The cold shock domain-containing protein of a Microbacteriaceae bacterium poses a problem of mixed chemistry. Its strands display exposed phenylalanines, bordered by charged and polar side chains, so a binder has to cover oily rings while accommodating their water-loving neighbours.

Target sequence: MPTGHVKFFDNVKGFGFVQSDEGTEAFLHVSNLPDGTTDIKPGTRIEYSIVDSKRGAQVMTMRIIEVPESLEKKQRANARMKNEDLVILVEGLISALDKIRPGIEHGRLPEGASAEKLARLLRTLADQLHS

Starting minibinder, 69 residues: MSREALRELIREKEEFLRDIKRFVRRLRREYERSGGRSQFSESMIRFMERFVRGVEAEVEELRRRLRAM

Backbone model:
Amino acid sequence: MPTGHVKFFDNVKGFGFVQSDEGTEAFLHVSNLPDGTTDIKPGTRIEYSIVDSKRGAQVMTMRIIEVPESLEKKQRANARMKNEDLVILVEGLISALDKIRPGIEHGRLPEGASAEKLARLLRTLADQLHS
Amino acid sequence: MSREALRELIREKEEFLRDIKRFVRRLRREYERSGGRSQFSESMIRFMERFVRGVEAEVEELRRRLRAM
Repeated sequence: MPTGHVKFFDNVKGFGFVQSDEGTEAFLHVSNLPDGTTDIKPGTRIEYSIVDSKRGAQVMTMRIIEVPESLEKKQRANARMKNEDLVILVEGLISALDKIRPGIEHGRLPEGASAEKLARLLRTLADQLHS
Repeated sequence: MSREALRELIREKEEFLRDIKRFVRRLRREYERSGGRSQFSESMIRFMERFVRGVEAEVEELRRRLRAM
């Protein structure tokens, strides 16, 4: 049975599309989701069977292999910051990194809330670059 | 199948067709507006467009059957 992932699913209208690991496309209807499942997230890995029809390939049966952990990362990355806000973030990071450098030379790292704040800012910038 | 059942099936498929056709047209416009930098590859969009045409043909066939009853 082919494996692949969900490319799109409209939970309100009950349809979507999947793509196999080999790149073939198929239609997915909500009635063919596993019992008790009425929605499914893009990026969900699935194992499935297809049937050919006049409309093209359609998912007949499926099971969920893996729910996407990166969906949350992709949703955050889709919240793209404006360029002027990105510049402000970068300038703040440069300043913060300059401030910790002397301590690092003497074996001291920022701790507690300061470390957490710096880590969050670094993560935010990384998310913007990764998208 | 009764005439009433066939009419209801056609109505259900027409509603589905309207929804998916609107969605796929929107995806094609977004793909073209972005210069090909859409979430979906052109291959996937072409598959979706072929799927819509398949549903259209199915609805037309069902309508033909209804007229013949």

All structures and binding effects described here are computed rather than measured. At the start, two binder helices lie over target F8, F15, F17 and F27. Binder D19 and E58 form salt bridges with target K13 and R55, respectively, and binder S43 hydrogen-bonds to target E25. Every mutation is in the binder, and each design is built on and compared with the best design so far.

## Design 1: E8R and F51Y

E8R and F51Y are evaluated together, and the predicted effect on binding is about neutral. On binder helix 2, tyrosine keeps phenylalanine's packing against target F27 and R55 and adds hydrogen bonds to target R55 and Q58, which may only replace bonds to water. Binder position 8 makes no lasting contact. Neither mutation is kept.

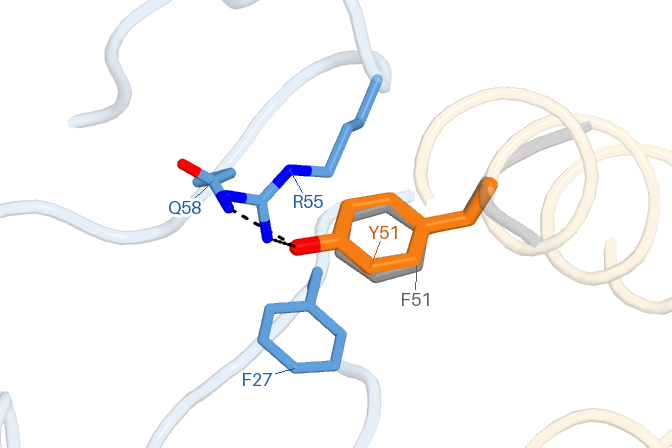
F51Y beside target F27, R55 and Q58, with the old side chain gray, the new one orange and target residues blue. Each close-up shows one of several predicted models, with close polar atoms joined by dashes; the text follows the consensus of the predictions, so the two can differ.

## Design 2: F51Y and V55L

For F51Y with V55L, the computed effect is unfavorable. The tyrosine behaves as before, and leucine, like valine, rests against target R55. Comparison with design 1 points to leucine, though the contacts do not explain the loss.

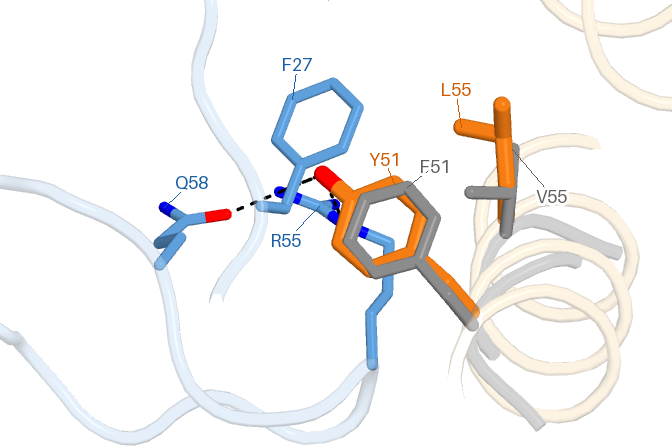
F51Y and V55L with target F27, R55 and Q58.

## Design 3: M48F and E58A

With M48F and E58A, the binder is expected to fall far behind the starting design, and it has no reliable bound position. Both sit on helix 2. A rigid ring may not fit where methionine meets target F17, and alanine cannot keep the salt bridge to target R55.

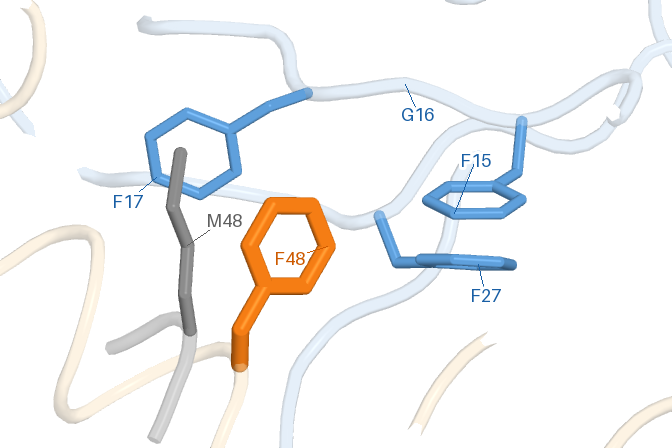
M48F with target F15, F17 and F27.

## Design 4: F40L and F47V

Following F40L and F47V, predicted binding is much weaker, and the new contacts are uncertain. Binder F40, in the loop, ordinarily lies against target K7 and F8, while binder F47, on helix 2, covers target F17, E25 and A26. Smaller side chains probably leave gaps.

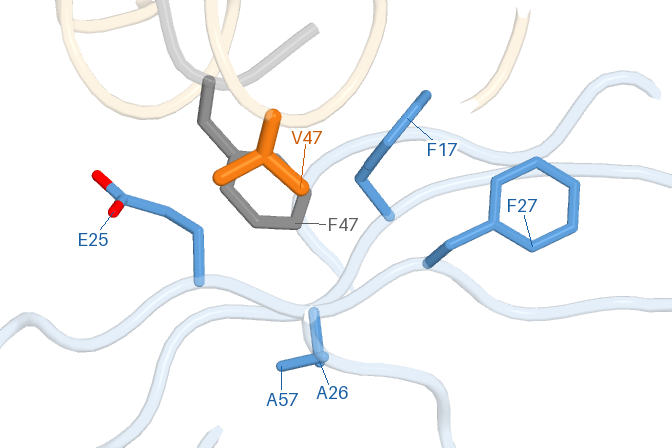
F47V with target F17, E25 and A26.

## Design 5: F47M and G54N

With F47M and G54N present, the modelled hold loosens greatly, and no clear complex emerges. Methionine offers target F17 no flat ring, and asparagine adds bulk where binder G54 only grazes target R55. Either could be responsible.

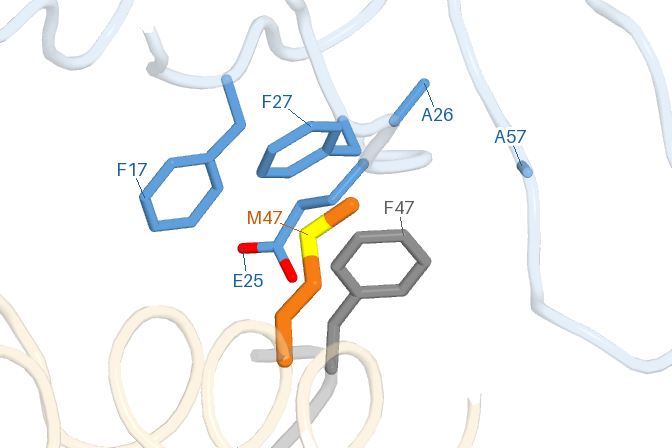
F47M with target F17, E25 and A26.

## Design 6: F47M and F51E

For F47M with F51E, the computed verdict is a badly impaired binder whose placement is uncertain. The rings covering target F17 and F27 are both gone, and any attraction between glutamate and target R55 apparently cannot compensate.

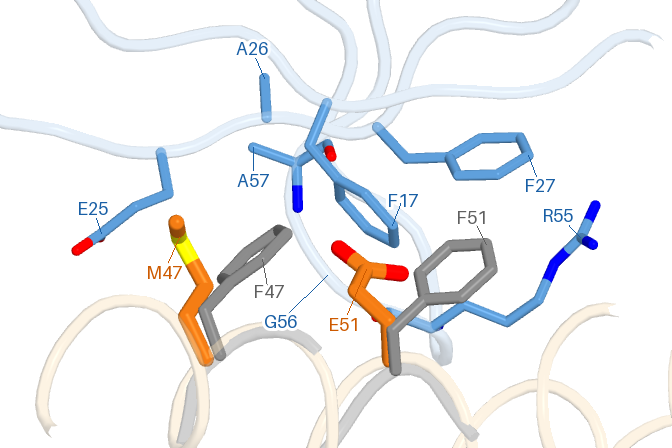
F47M and F51E laid onto the earlier pose, with target F17, F27 and R55.

## Design 7: F16N and F51Y

F16N and F51Y receive a strongly unfavorable prediction, with no dependable docking. Since the tyrosine is tolerated in design 1, suspicion falls on asparagine, which is short and polar where binder F16, on helix 1, covers target F15 and F27.

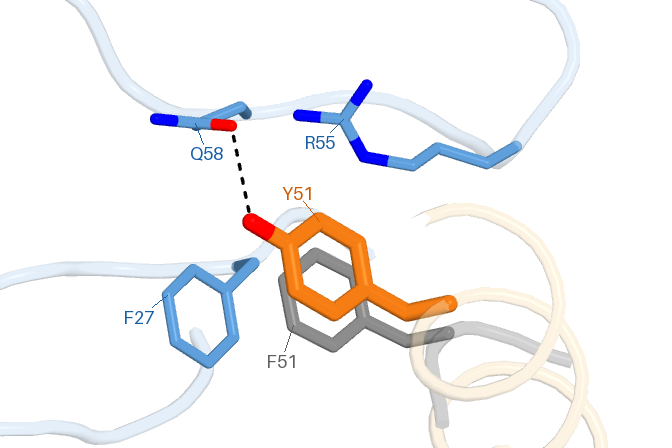
F51Y with target F27, R55 and Q58.

## Design 8: K13L and F51Y

For K13L with F51Y, the predicted effect is favorable. Binder K13, on helix 1, holds a positive charge near the equally positive target R55; neutral leucine just brushes that arginine. The tyrosine keeps its packing and hydrogen-bonds to target Q58. Given design 1, relief of repulsion seems the likelier cause. Both mutations carry forward.

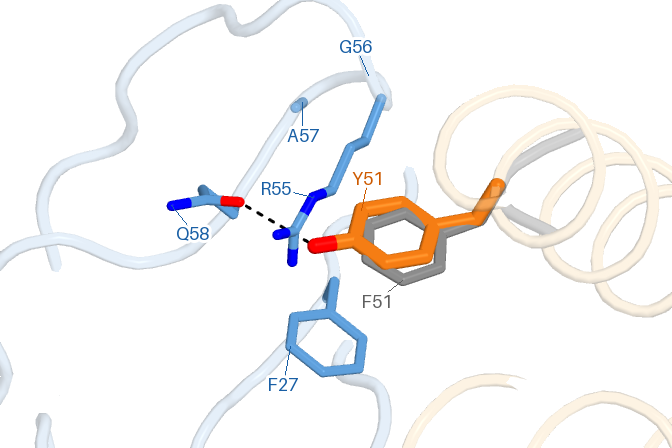
F51Y with target F27, R55 and Q58, the old binder laid onto the new pose.

## Design 9: F23G and M48S

With F23G and M48S, the binder is expected to trail the best design so far by a wide margin, and it cannot be placed reliably. Binder F23, on helix 1, covers target F8 and F15, and binder M48 covers target F17. Glycine and serine probably leave these rings exposed, and glycine also tends to destabilize helices.

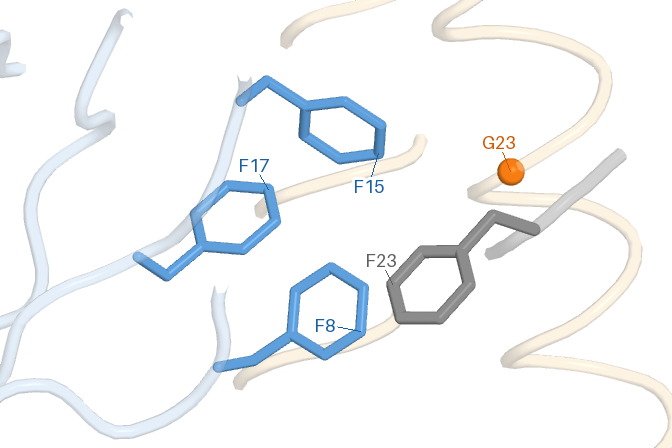
F23G with target F8, F15 and F17.

## Design 10: E12Q and F23W

Following E12Q and F23W, modelled binding is weaker. Binder position 12 has no lasting contact either way. Tryptophan still meets target F8 and F15 and also reaches target F17, so the contacts leave the loss unexplained: touching more need not mean fitting better.

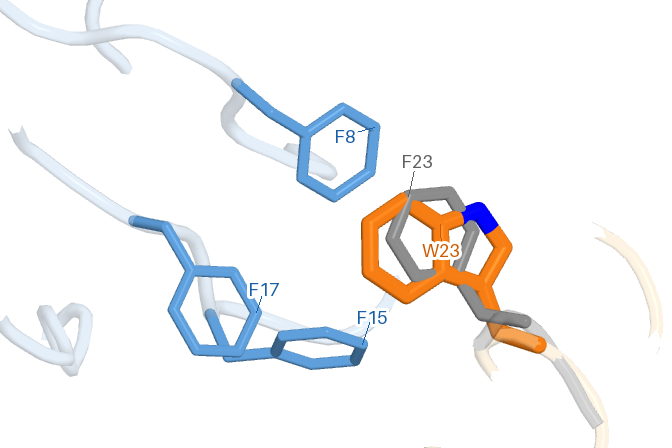
F23W with target F8, F15 and F17.

## Design 11: Q39H and F47Q

Once Q39H and F47Q are present, the predicted hold loosens sharply, leaving no trustworthy complex. Binder Q39, in the loop, only skims target K7, so the likelier cause is a polar amide replacing the ring against target F17.

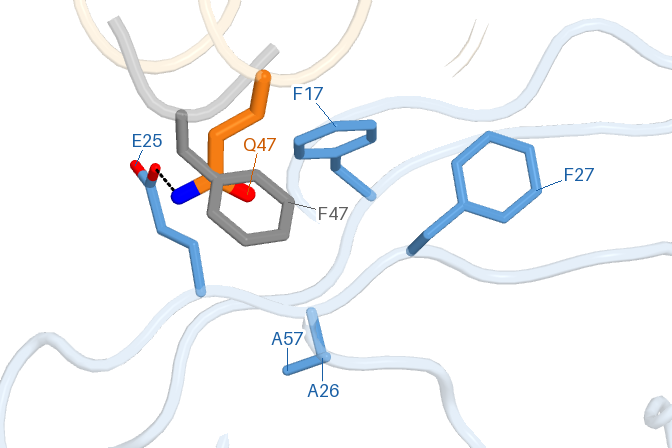
F47Q with target F17, E25 and A26.

## Design 12: V55H and E61M

The computed verdict on V55H with E61M is a greatly impaired binder. Histidine still leans on target R55, and methionine, further along helix 2, gains a glancing contact with target K54. Elsewhere, binder F16 gains target H29, and target F17 exchanges binder I20 for binder M44, suggesting that the helices sit differently.

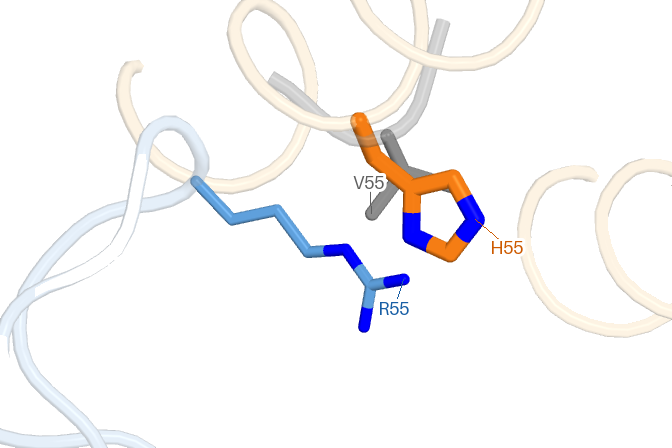
V55H with target R55.

## Design 13: F16M and V55L

F16M and V55L are evaluated together, and the prediction is favorable. Methionine keeps target F27 but gives up target F15, leucine stays against target R55, and binder I20 loses target F17. These contacts do not explain the gain. V55L also appears in the weaker design 2, so its value may depend on its neighbours. Both mutations carry forward.

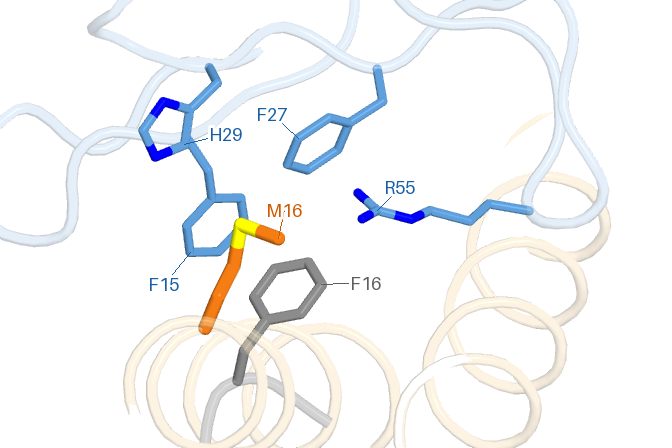
F16M with target F15, F27, H29 and R55.

## Design 14: L27V and M44L

For L27V with M44L, the computed effect is favorable. Binder position 27, on helix 1, stays off the target. Leucine, on helix 2, retains target K7 and E25 but drops target Q19. Binder F23 gains target F17, binder F40 leaves target K7, and binder R22 no longer sits near the like-charged target K13. Either mutation may resettle the interface, and both carry forward.

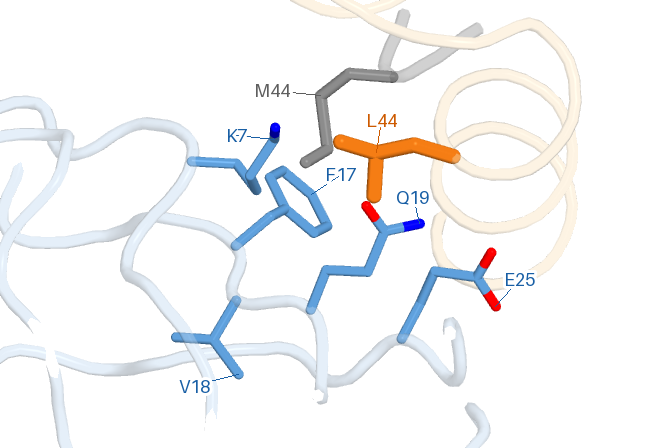
M44L with target K7, Q19 and E25.

## Design 15: F23H and L44M

With F23H and L44M, the binder is expected to underperform the best design so far. The more polar histidine keeps target F8 and F15 but loses target F17. Methionine adds target F17 and Q19, and binder F40 regains target K7. Poorer cover for the rings is plausible, but the reversion may also contribute.

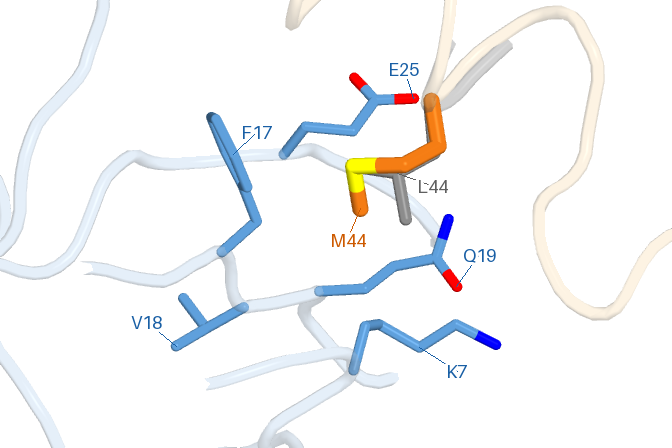
L44M with target K7, F17, Q19 and E25.

## Design 16: F47S and M48R

Following F47S and M48R, predicted binding is far weaker, with no settled arrangement. Both original side chains press on target F17, and a small hydroxyl and a charged group probably suit that oily spot poorly.

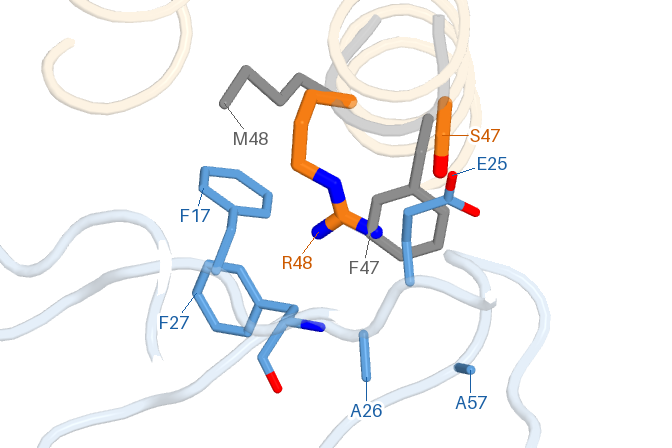
F47S and M48R laid onto the earlier pose, with target F17, E25 and A26.

## Design 17: E8D and F47Q

With E8D and F47Q present, the modelled hold loosens drastically, and the binder's position is unresolved. Binder E8 has no lasting target contact, so losing the ring over target F17 is again the probable cause.

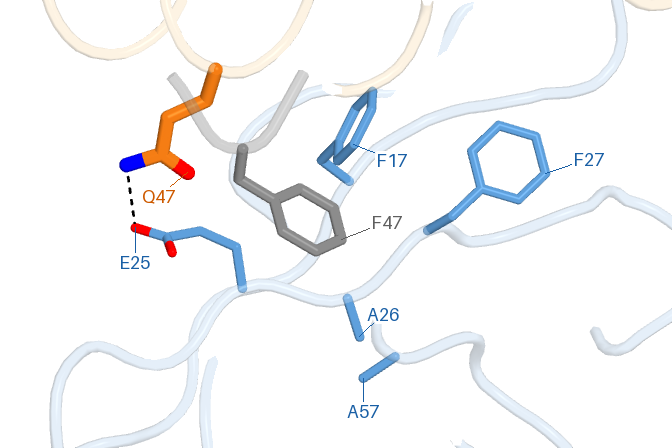
F47Q with target F17, E25 and A26.

## Design 18: F47M and Y51R

The predicted verdict on F47M with Y51R is a severely impaired binder, with no credible docking. Target F17 and F27 each lose an aromatic partner. Where tyrosine hydrogen-bonds to target R55 and Q58, arginine may also bring repulsion.

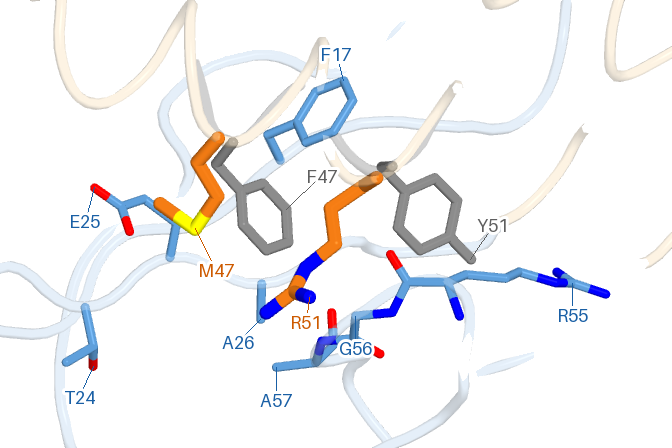
F47M and Y51R laid onto the earlier pose, with target F17, E25 and R55.

## What this target wants

The best design overall is design 14, which carries K13L, F16M, L27V, M44L, F51Y and V55L. It is predicted to bind far better than the start, through a confidently modelled interface.

Final sequence: MSREALRELIRELEEMLRDIKRFVRRVRREYERSGGRSQFSESLIRFMERYVRGLEAEVEELRRRLRAM

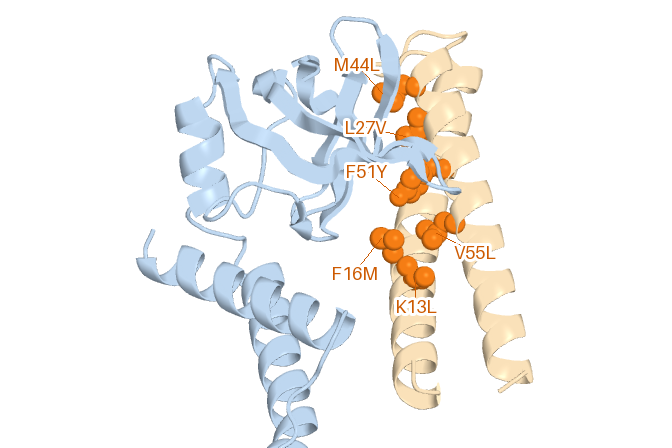
The final complex, with the target pale blue, the binder pale orange and changed side chains as orange spheres.

The predictions favor hydrophobic cover for the target's phenylalanines, supplied by binder I20, F23, F40, F47, M48 and Y51. The case for phenylalanine at binder position 47 is strongest: every replacement fares far worse, although each comes with a second mutation. The better models also keep phenylalanine at binder position 23, methionine at 48 and an aromatic ring at 51, with nonpolar side chains at 16, 44 and 55.

Around this core, the predictions favor complementary polar groups. Binder D19, E58 and E61 pair with target K13, R55 and K54, respectively, and binder S43 hydrogen-bonds to target E25. The predictions argue against positive charge near target R55, against small or strongly polar replacements over the rings, and against assuming that a larger side chain fits better.